Designing a minibinder against a Variovorax response regulator receiver domain

The target is a Variovorax protein containing a response regulator receiver domain, and the sequence used here may be just one domain of it.

Target sequence: MSLVTILVEDNQAIRENLLAAMDELTDLDVVATAETAAQAACALDAYSQSWDLAVVDLFLKQGSGLTVLKACQERPPDRHVLVLTNYPTPDIRRRCMDLGADAVFDKSTELEAFFDRCNDYARETSRRRQTQPARAPVMTPRAF

Starting binder, 64 residues: MSRFERIFKILLSLIKQGKLNEEQLKELFEILAAEAESEEEKREIPLMFILLYIILRRRRRRRR

Folding the sequences together gives this model.
């Protein structure tokens, strides 16, 4: 079962390389990318009924990833927000956690832990769906 | 496409074919990092190789 994922990362080479690595290493379904805080807000709204995971870089050319965290702060417990950013200081980690991030990962030292956390979430979601049937509509076939 | 997107694609293909080991990847990282001129390259090159190392190590575990 794939996690519906939004990736907020403004560097094109980093973004494309992360997408390729996620395909190799995780069961994520990245349905949208965003380069700015405004684009991230639009993507989160567009997928407001379906997104499971937001991966947020704090350093953006336009806007701040902290703004994105604030926008996601009030959410169901089965929606996850992970920060993936360069060289987060202890103060930055604390601020992110105060804004409701599930965890903060340093791109330079903690990428393996990041991928493992994504896979932990995928396993968690699969277990939940096995024990609680999805409330999918019963589709009555109609003449086509 | 930036040259680092192209380099990543090539190196990933070699890893998938079993044609690239950790020592070779380390050597390539050192060469490209020494050539980095811009602040973007200085950020992009290490991330590219960290991702490739993770993929290489996990594919080796899968084969073993």
């Amino acid at each position: 079962m794939s996690l519906v994922t939004i990736l907020v990362e403004d560097n094109q080479a980093i973004r494309e390389n992360l997408l390729a690595a996620m395909d190799e290493l995780t069961d994520l379904d990245v349905v949208a990318t965003a380069e700015t805080a405004a684009q991230a807000a639009c993507a989160l709204d567009a997928y407001s009924q379906s997104w499971d995971l937001a991966v947020v870089d704090l350093f953006l050319k336009q806007g701040s990833g902290l703004t994105v965290l604030k926008a996601c702060q009030e959410r169901p417990p089965d929606r996850h927000v992970l920060v993936l950013t360069n060289y987060p200081t202890p103060d930055i980690r604390r601020r992110c956690m105060d804004l409701g991030a599930d965890a903060v990962f340093d791109k330079s030292t903690e990428l393996e832990a990041f991928f493992d956390r994504c896979n932990d979430y995928a396993r968690e979601t699969s277990r939940r769906r096995q024990t609680q049937p999805a409330r999918a509509p019963v589709m009555t076939p109609r003449a086509f | 496409m930036s040259r680092f997107e192209r380099i990543f694609k090539i190196l990933l293909s070699l890893i998938k074919q079993g044609k690239l080991n950790e020592e070779q990847l380390k050597e390539l990282f050192e060469i490209l990092a020494a050539e980095a001129e811009s602040e973007e390259e200085k950020r992009e090159i290490p991330l590219m190789f960290i991702l490739l190392y993770i993929i290489l190590r996990r594919r080796r575990r899968r084969r073993r």

The target's site is mainly helical, with residues from Gln12 to Leu25 and from Leu111 to Asn119. Loops contribute Asn11, Lys61, Asn86, Lys107 and Ser108.

Every structure and effect on binding below is a prediction, presumably a sensible one, and none has been measured. Each design mutates the best binder so far, called the parent.

1. What does R43M do in the binder's third helix? It is expected to enhance affinity. Arg43 only grazes the target's Asn11 and Asn86, whereas Met43 rests against its Ile14. A nonpolar side chain probably suits that neighbour, and removing a positive charge may also help. R43M is carried forward.

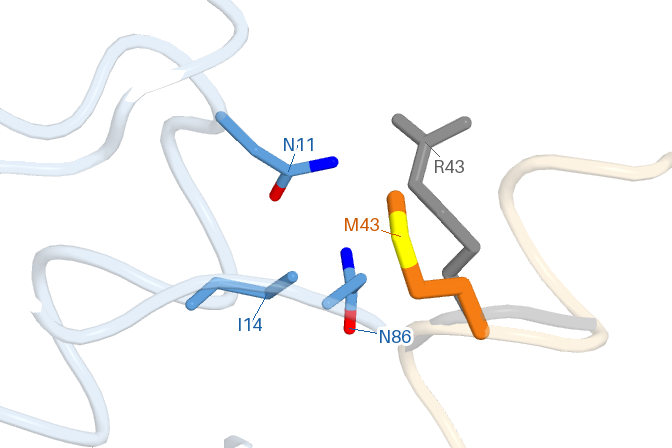
R43M beside target Asn11, Ile14 and Asn86, with the old side chain gray, the new one orange and target residues blue. In every panel, a dashed line is a polar contact in that particular model; the discussion ignores those that don't recur across predictions.

2. How do E5K and F8N fare together in the first helix? The pair is predicted to be damaging. Lys5 trades Glu5's awkward closeness to target Glu16 for a hydrogen bond to target Gln12. Asn8 replaces Phe8's packing against target Asn17 and Ala20 with hydrogen bonds to Asn17 and the Ala13 backbone. The binder shifts, gaining a salt bridge from its Lys9 to Glu16, while its Leu12 and Lys16 leave target Glu24. The new contacts apparently do not repay the losses, and the parent stays.

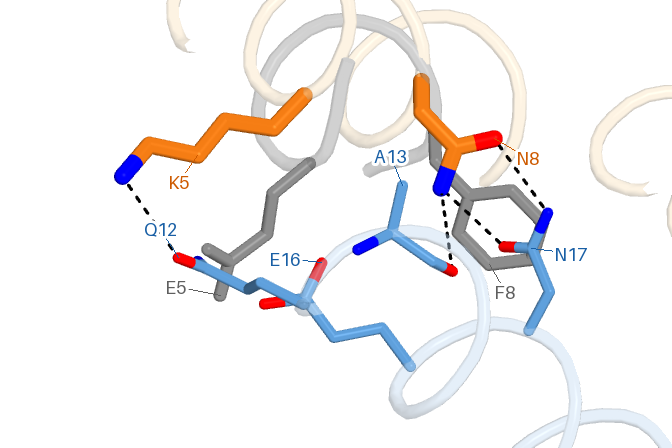
E5K and F8N near target Gln12, Ala13, Glu16 and Asn17, with the old binder laid onto the new pose.

3. What follows from E40R and R58M in the third helix? The result is a large predicted loss. In the parent, Glu40 hydrogen-bonds to target Asn11, and Arg58 lies against target Leu25 while forming salt bridges with Glu112 and Asp116. Methionine cannot make such bridges, but this design cannot be placed reliably on the target, and either mutation could be responsible. Both are dropped.

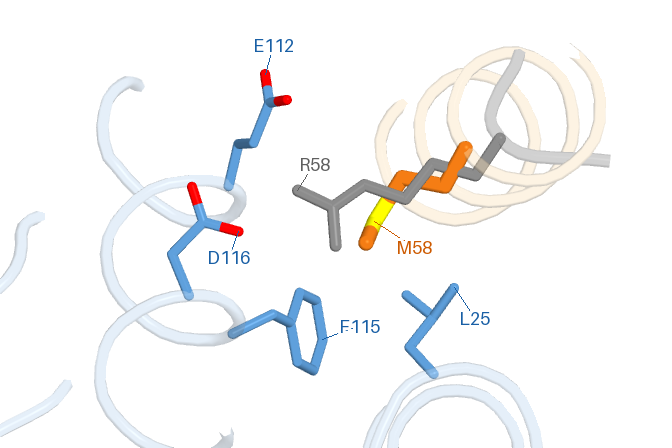
R58M with target Leu25, Glu112, Phe115 and Asp116.

4. What about I50V with I54Y, in the same helix? Together they are expected to reduce affinity sharply. The parent's Ile50 touches target Ser108 and Leu111, and its Ile54 sits among Leu25, Leu111, Glu112 and Phe115. Shrinking one side chain and enlarging the other may spoil this fit, though no dependable binding arrangement emerges to show how. The parent is retained.

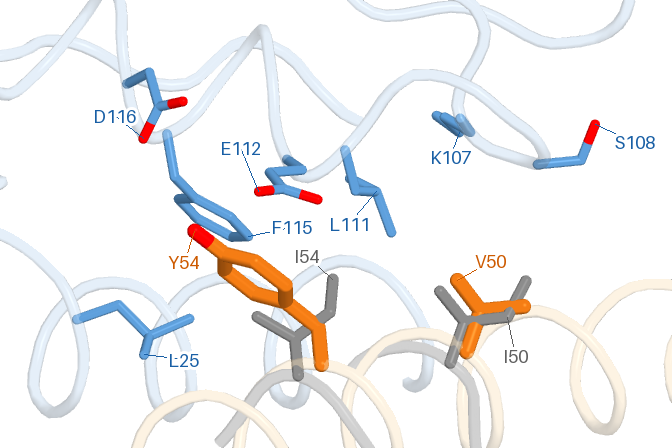
I50V and I54Y with target Leu25, Ser108, Leu111, Glu112 and Phe115.

5. How does the third helix respond to M43E and L47V? This pair is predicted to be advantageous. Glu43 keeps the contact with target Ile14 and adds a hydrogen bond to Asn86 and a salt bridge with Lys107. Val47 still meets Ile14 but lacks Leu47's reach to target Leu111. The backbone of binder Phe4 also gains a hydrogen bond to target Asn17. Charge pairing is a plausible explanation, though the mutations are not tested separately. Both enter the parent.

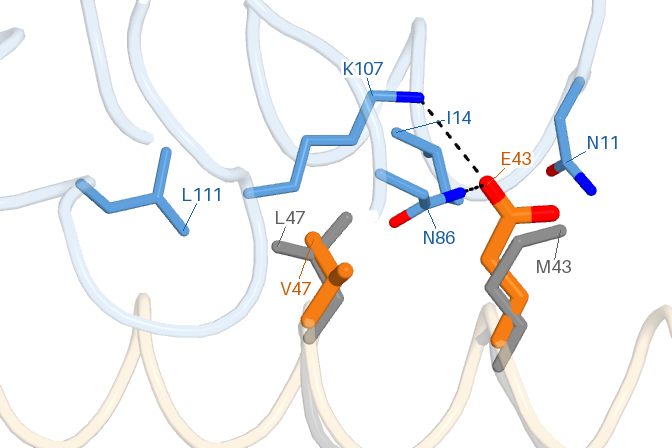
M43E and L47V with target Asn11, Ile14, Asn86, Lys107 and Leu111.

6. What is the effect of F4Y in the first helix? It is predicted to be tolerated, with little change. Either residue bonds to target Asn17 through its backbone, so the added hydroxyl presumably has little to contribute. The parent keeps Phe4.

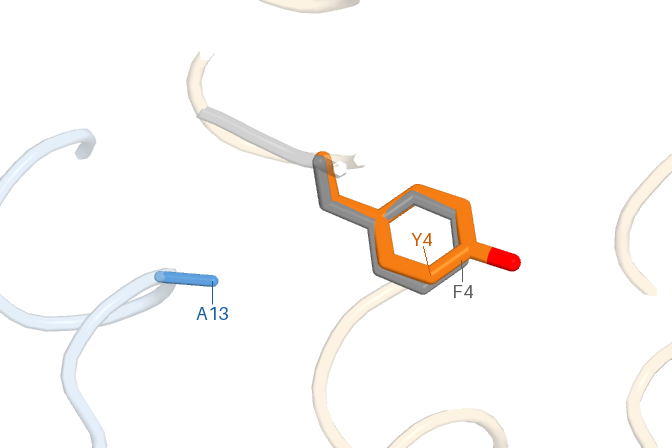
F4Y with target Ala13.

7. What happens with L51R in the third helix? A large loss of affinity is predicted. Leu51 nestles among the target's Asn17, Leu18, Ala21, Leu111 and Phe115. Burying a long, charged side chain in this mostly nonpolar patch is likely to be costly, although the mutant's placement is too uncertain to confirm this. Leu51 stays.

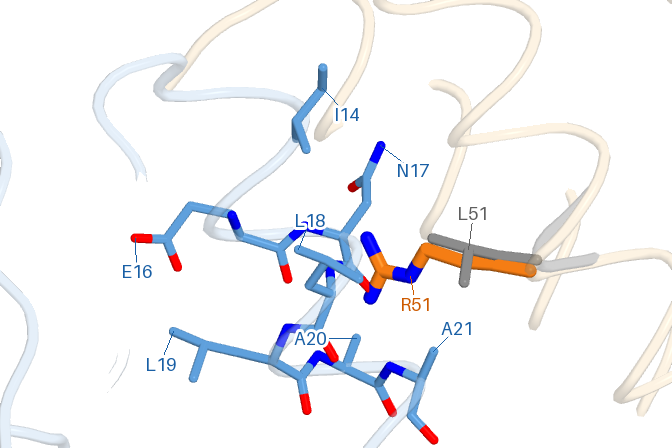
L51R laid onto the earlier design's pose, near target Ile14, Asn17, Leu18 and Ala21.

8. How do L12H in the first helix and M48Q in the third fare? They are predicted to be strongly damaging. His12 hydrogen-bonds to target Glu24, which Leu12 leans against, while binder position 48 only brushes target Asn17 either way. The binder's Arg62 gains a salt bridge with Glu24 as its Lys16 loses one. Its Phe4 also loses the bond to Asn17, and its Phe8 leaves target Ala20. These wider losses may outweigh the new bonds, and neither mutation is kept.

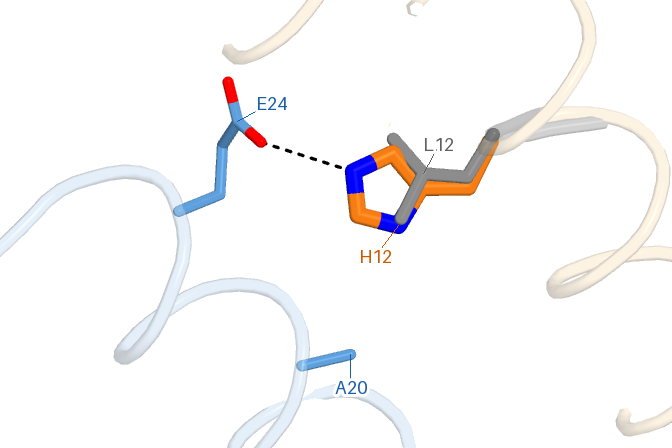
L12H with target Ala20 and Glu24.

9. What does E5H do in the first helix? It brings a predicted gain. His5 lies against target Glu16 as Glu5 does, but without the like charge, and it hydrogen-bonds to target Asn17. Binder Ser2 now settles against target Gln12 and Ala13 and bonds to Glu16 through its backbone. Relieved repulsion and new contacts probably both help. This design becomes the parent.

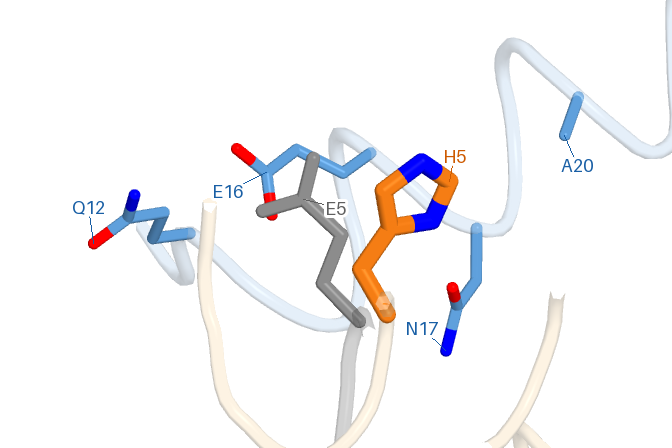
E5H with target Gln12, Glu16, Asn17 and Ala20.

10. What does H5L do at the same position? It is expected to reduce affinity greatly. Leu5 still touches target Glu16 but cannot replace the hydrogen bond to Asn17, and binder Ser2 loses its hold on target Gln12 and Glu16. Since leucine is also uncharged, histidine seems to offer more than relief from repulsion. His5 remains.

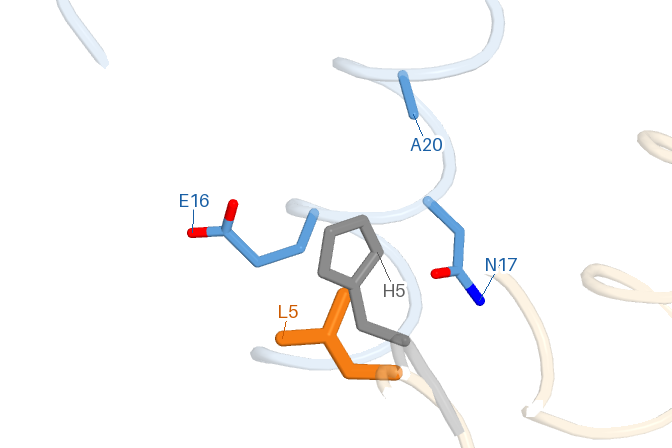
H5L with target Glu16, Asn17 and Ala20.

11. What comes of L20I, in a binder loop? Predicted affinity is essentially unchanged. Neither side chain makes lasting contact with the target, which probably explains why, and the parent stands.

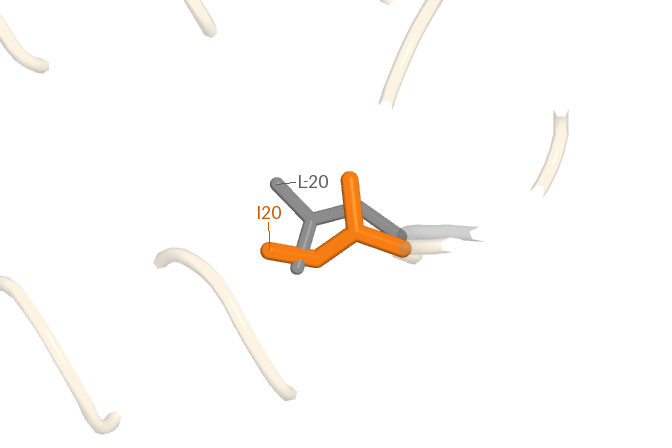
L20I, with no target residue close enough to be drawn.

12. How does I54E fare in the third helix? It is predicted to be severely damaging. Glu54 gives up Ile54's contacts with target Leu25, Leu111 and Phe115 and puts a negative charge beside Glu112. Binder Arg58 swaps its salt bridge with Glu112 for a hydrogen bond to that residue's backbone. Lost packing and repulsion are both likely causes, and the mutation is discarded.

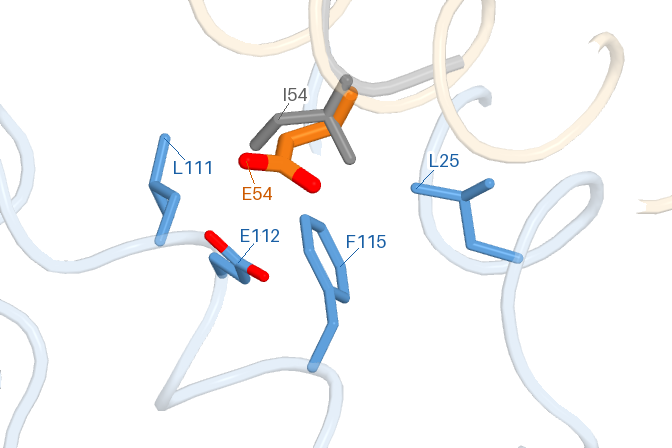
I54E with target Leu25, Leu111, Glu112 and Phe115.

13. And what of I54V? It is expected to reduce affinity, though less drastically. Val54 still touches target Leu25 and Glu112 but falls short of Leu111 and Phe115, suggesting that isoleucine's extra carbon provides useful reach. Ile54 is kept.

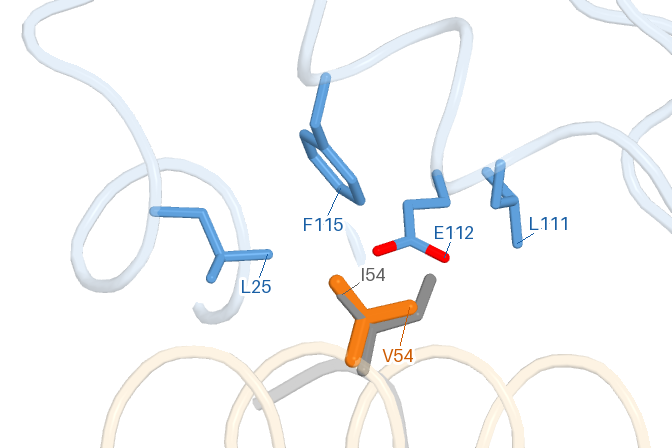
I54V with target Leu25, Leu111, Glu112 and Phe115.

14. What is the effect of L51Y in the third helix? The predicted loss is large. No trustworthy pose is found, but a bulky ring with a polar tip may not fit where leucine meets target Leu18, Ala21, Leu111 and Phe115. The parent is unchanged.

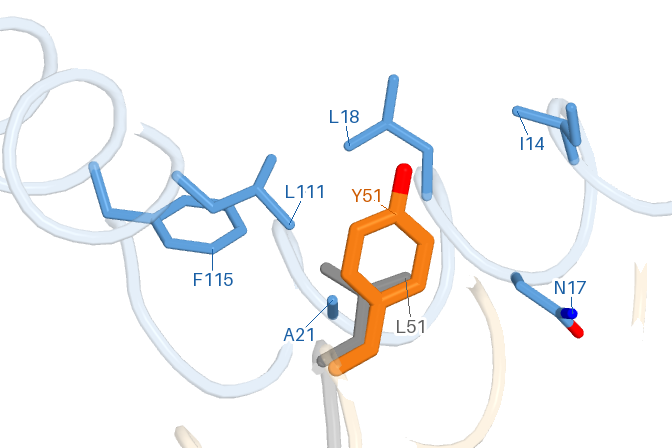
L51Y with target Ile14, Asn17, Leu18, Ala21, Leu111 and Phe115.

15. What does I54Y do alone? Affinity is expected to fall steeply. Tyr54 keeps contact with target Leu25, Glu112 and Phe115 and hydrogen-bonds to Asp116, but it loses Leu111. Binder Arg58 also loses its salt bridges with Glu112 and Asp116, perhaps crowded out by the ring. I54Y could therefore account for design 4, leaving the effect of I50V unknown. Ile54 stays.

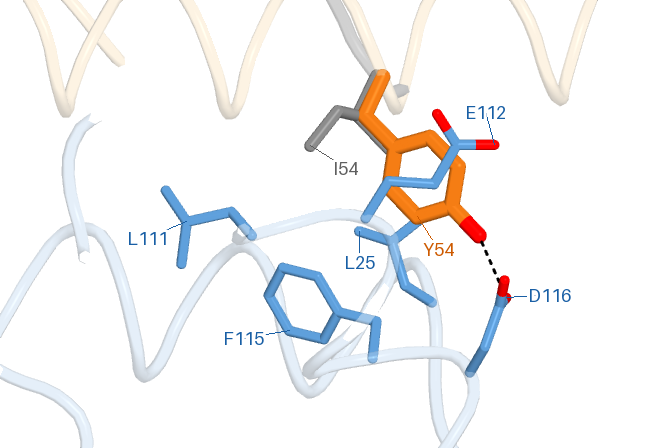
I54Y with target Leu25, Leu111, Glu112, Phe115 and Asp116.

16. What happens with V47E in the third helix? It is predicted to be highly damaging. Glu47 touches target Ile14 just as Val47 does, so the local contacts do not explain the result, though a charge may be unwelcome beside this nonpolar residue. Elsewhere, binder Ser2 lets go of target Gln12 and Glu16, while binder Lys16 and Arg59 gain contacts with target Glu24. Val47 is retained.

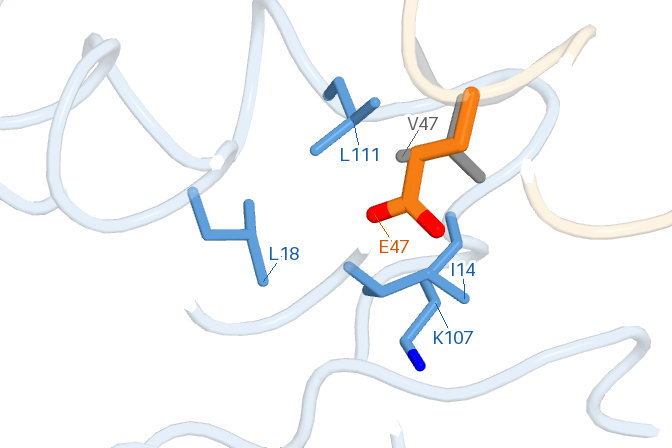
V47E with target Ile14, Leu18, Lys107 and Leu111.

The best binder overall is design 9, which differs from the start by E5H, R43E and L47V. Its interface is modelled with confidence, and its predicted gain over the start is large.

Final sequence: MSRFHRIFKILLSLIKQGKLNEEQLKELFEILAAEAESEEEKEEIPVMFILLYIILRRRRRRRR

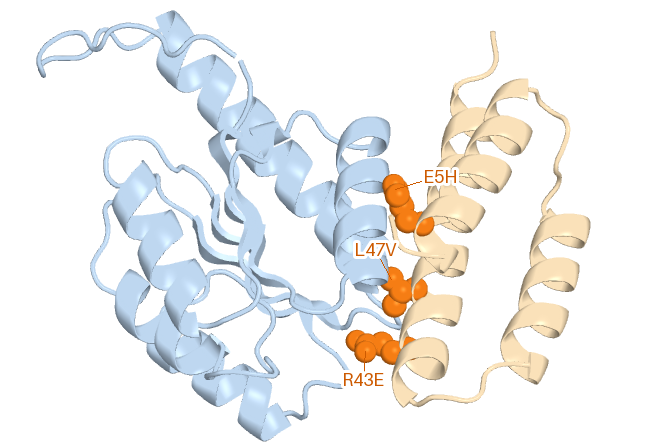
The final complex, with the target pale blue, the binder pale orange and the side chains that differ from the start as orange spheres.

Against this target, the predictions favor an aliphatic face on the binder's third helix. Val47, Ile50, Leu51, Ile54 and Ile55 cover the target's Ile14, Leu18, Ala21, Leu25, Leu111 and Phe115. Of the residues tried, leucine suits position 51 best and isoleucine suits 54.

Around that core, they favor complementary polar groups. Binder Glu40 and Glu43 pair with target Lys61 and Lys107, binder Glu44 bonds to target Asn11, and binder Arg57 and Arg58 face the target's acidic Glu112 and Asp116 patch. On the first helix, histidine is preferred at position 5, where it bonds to target Asn17. Binder Phe8 covers target Asn17 and Ala20, and binder Leu12 and Lys16 meet target Glu24, although their individual worth is untested.

The predictions argue against the charged or aromatic replacements tried at binder positions 51 and 54, a shorter side chain at 54, glutamate at 47, and glutamate or leucine at 5. They also suggest caution whenever a new hydrogen bond comes at the price of existing packing or salt bridges.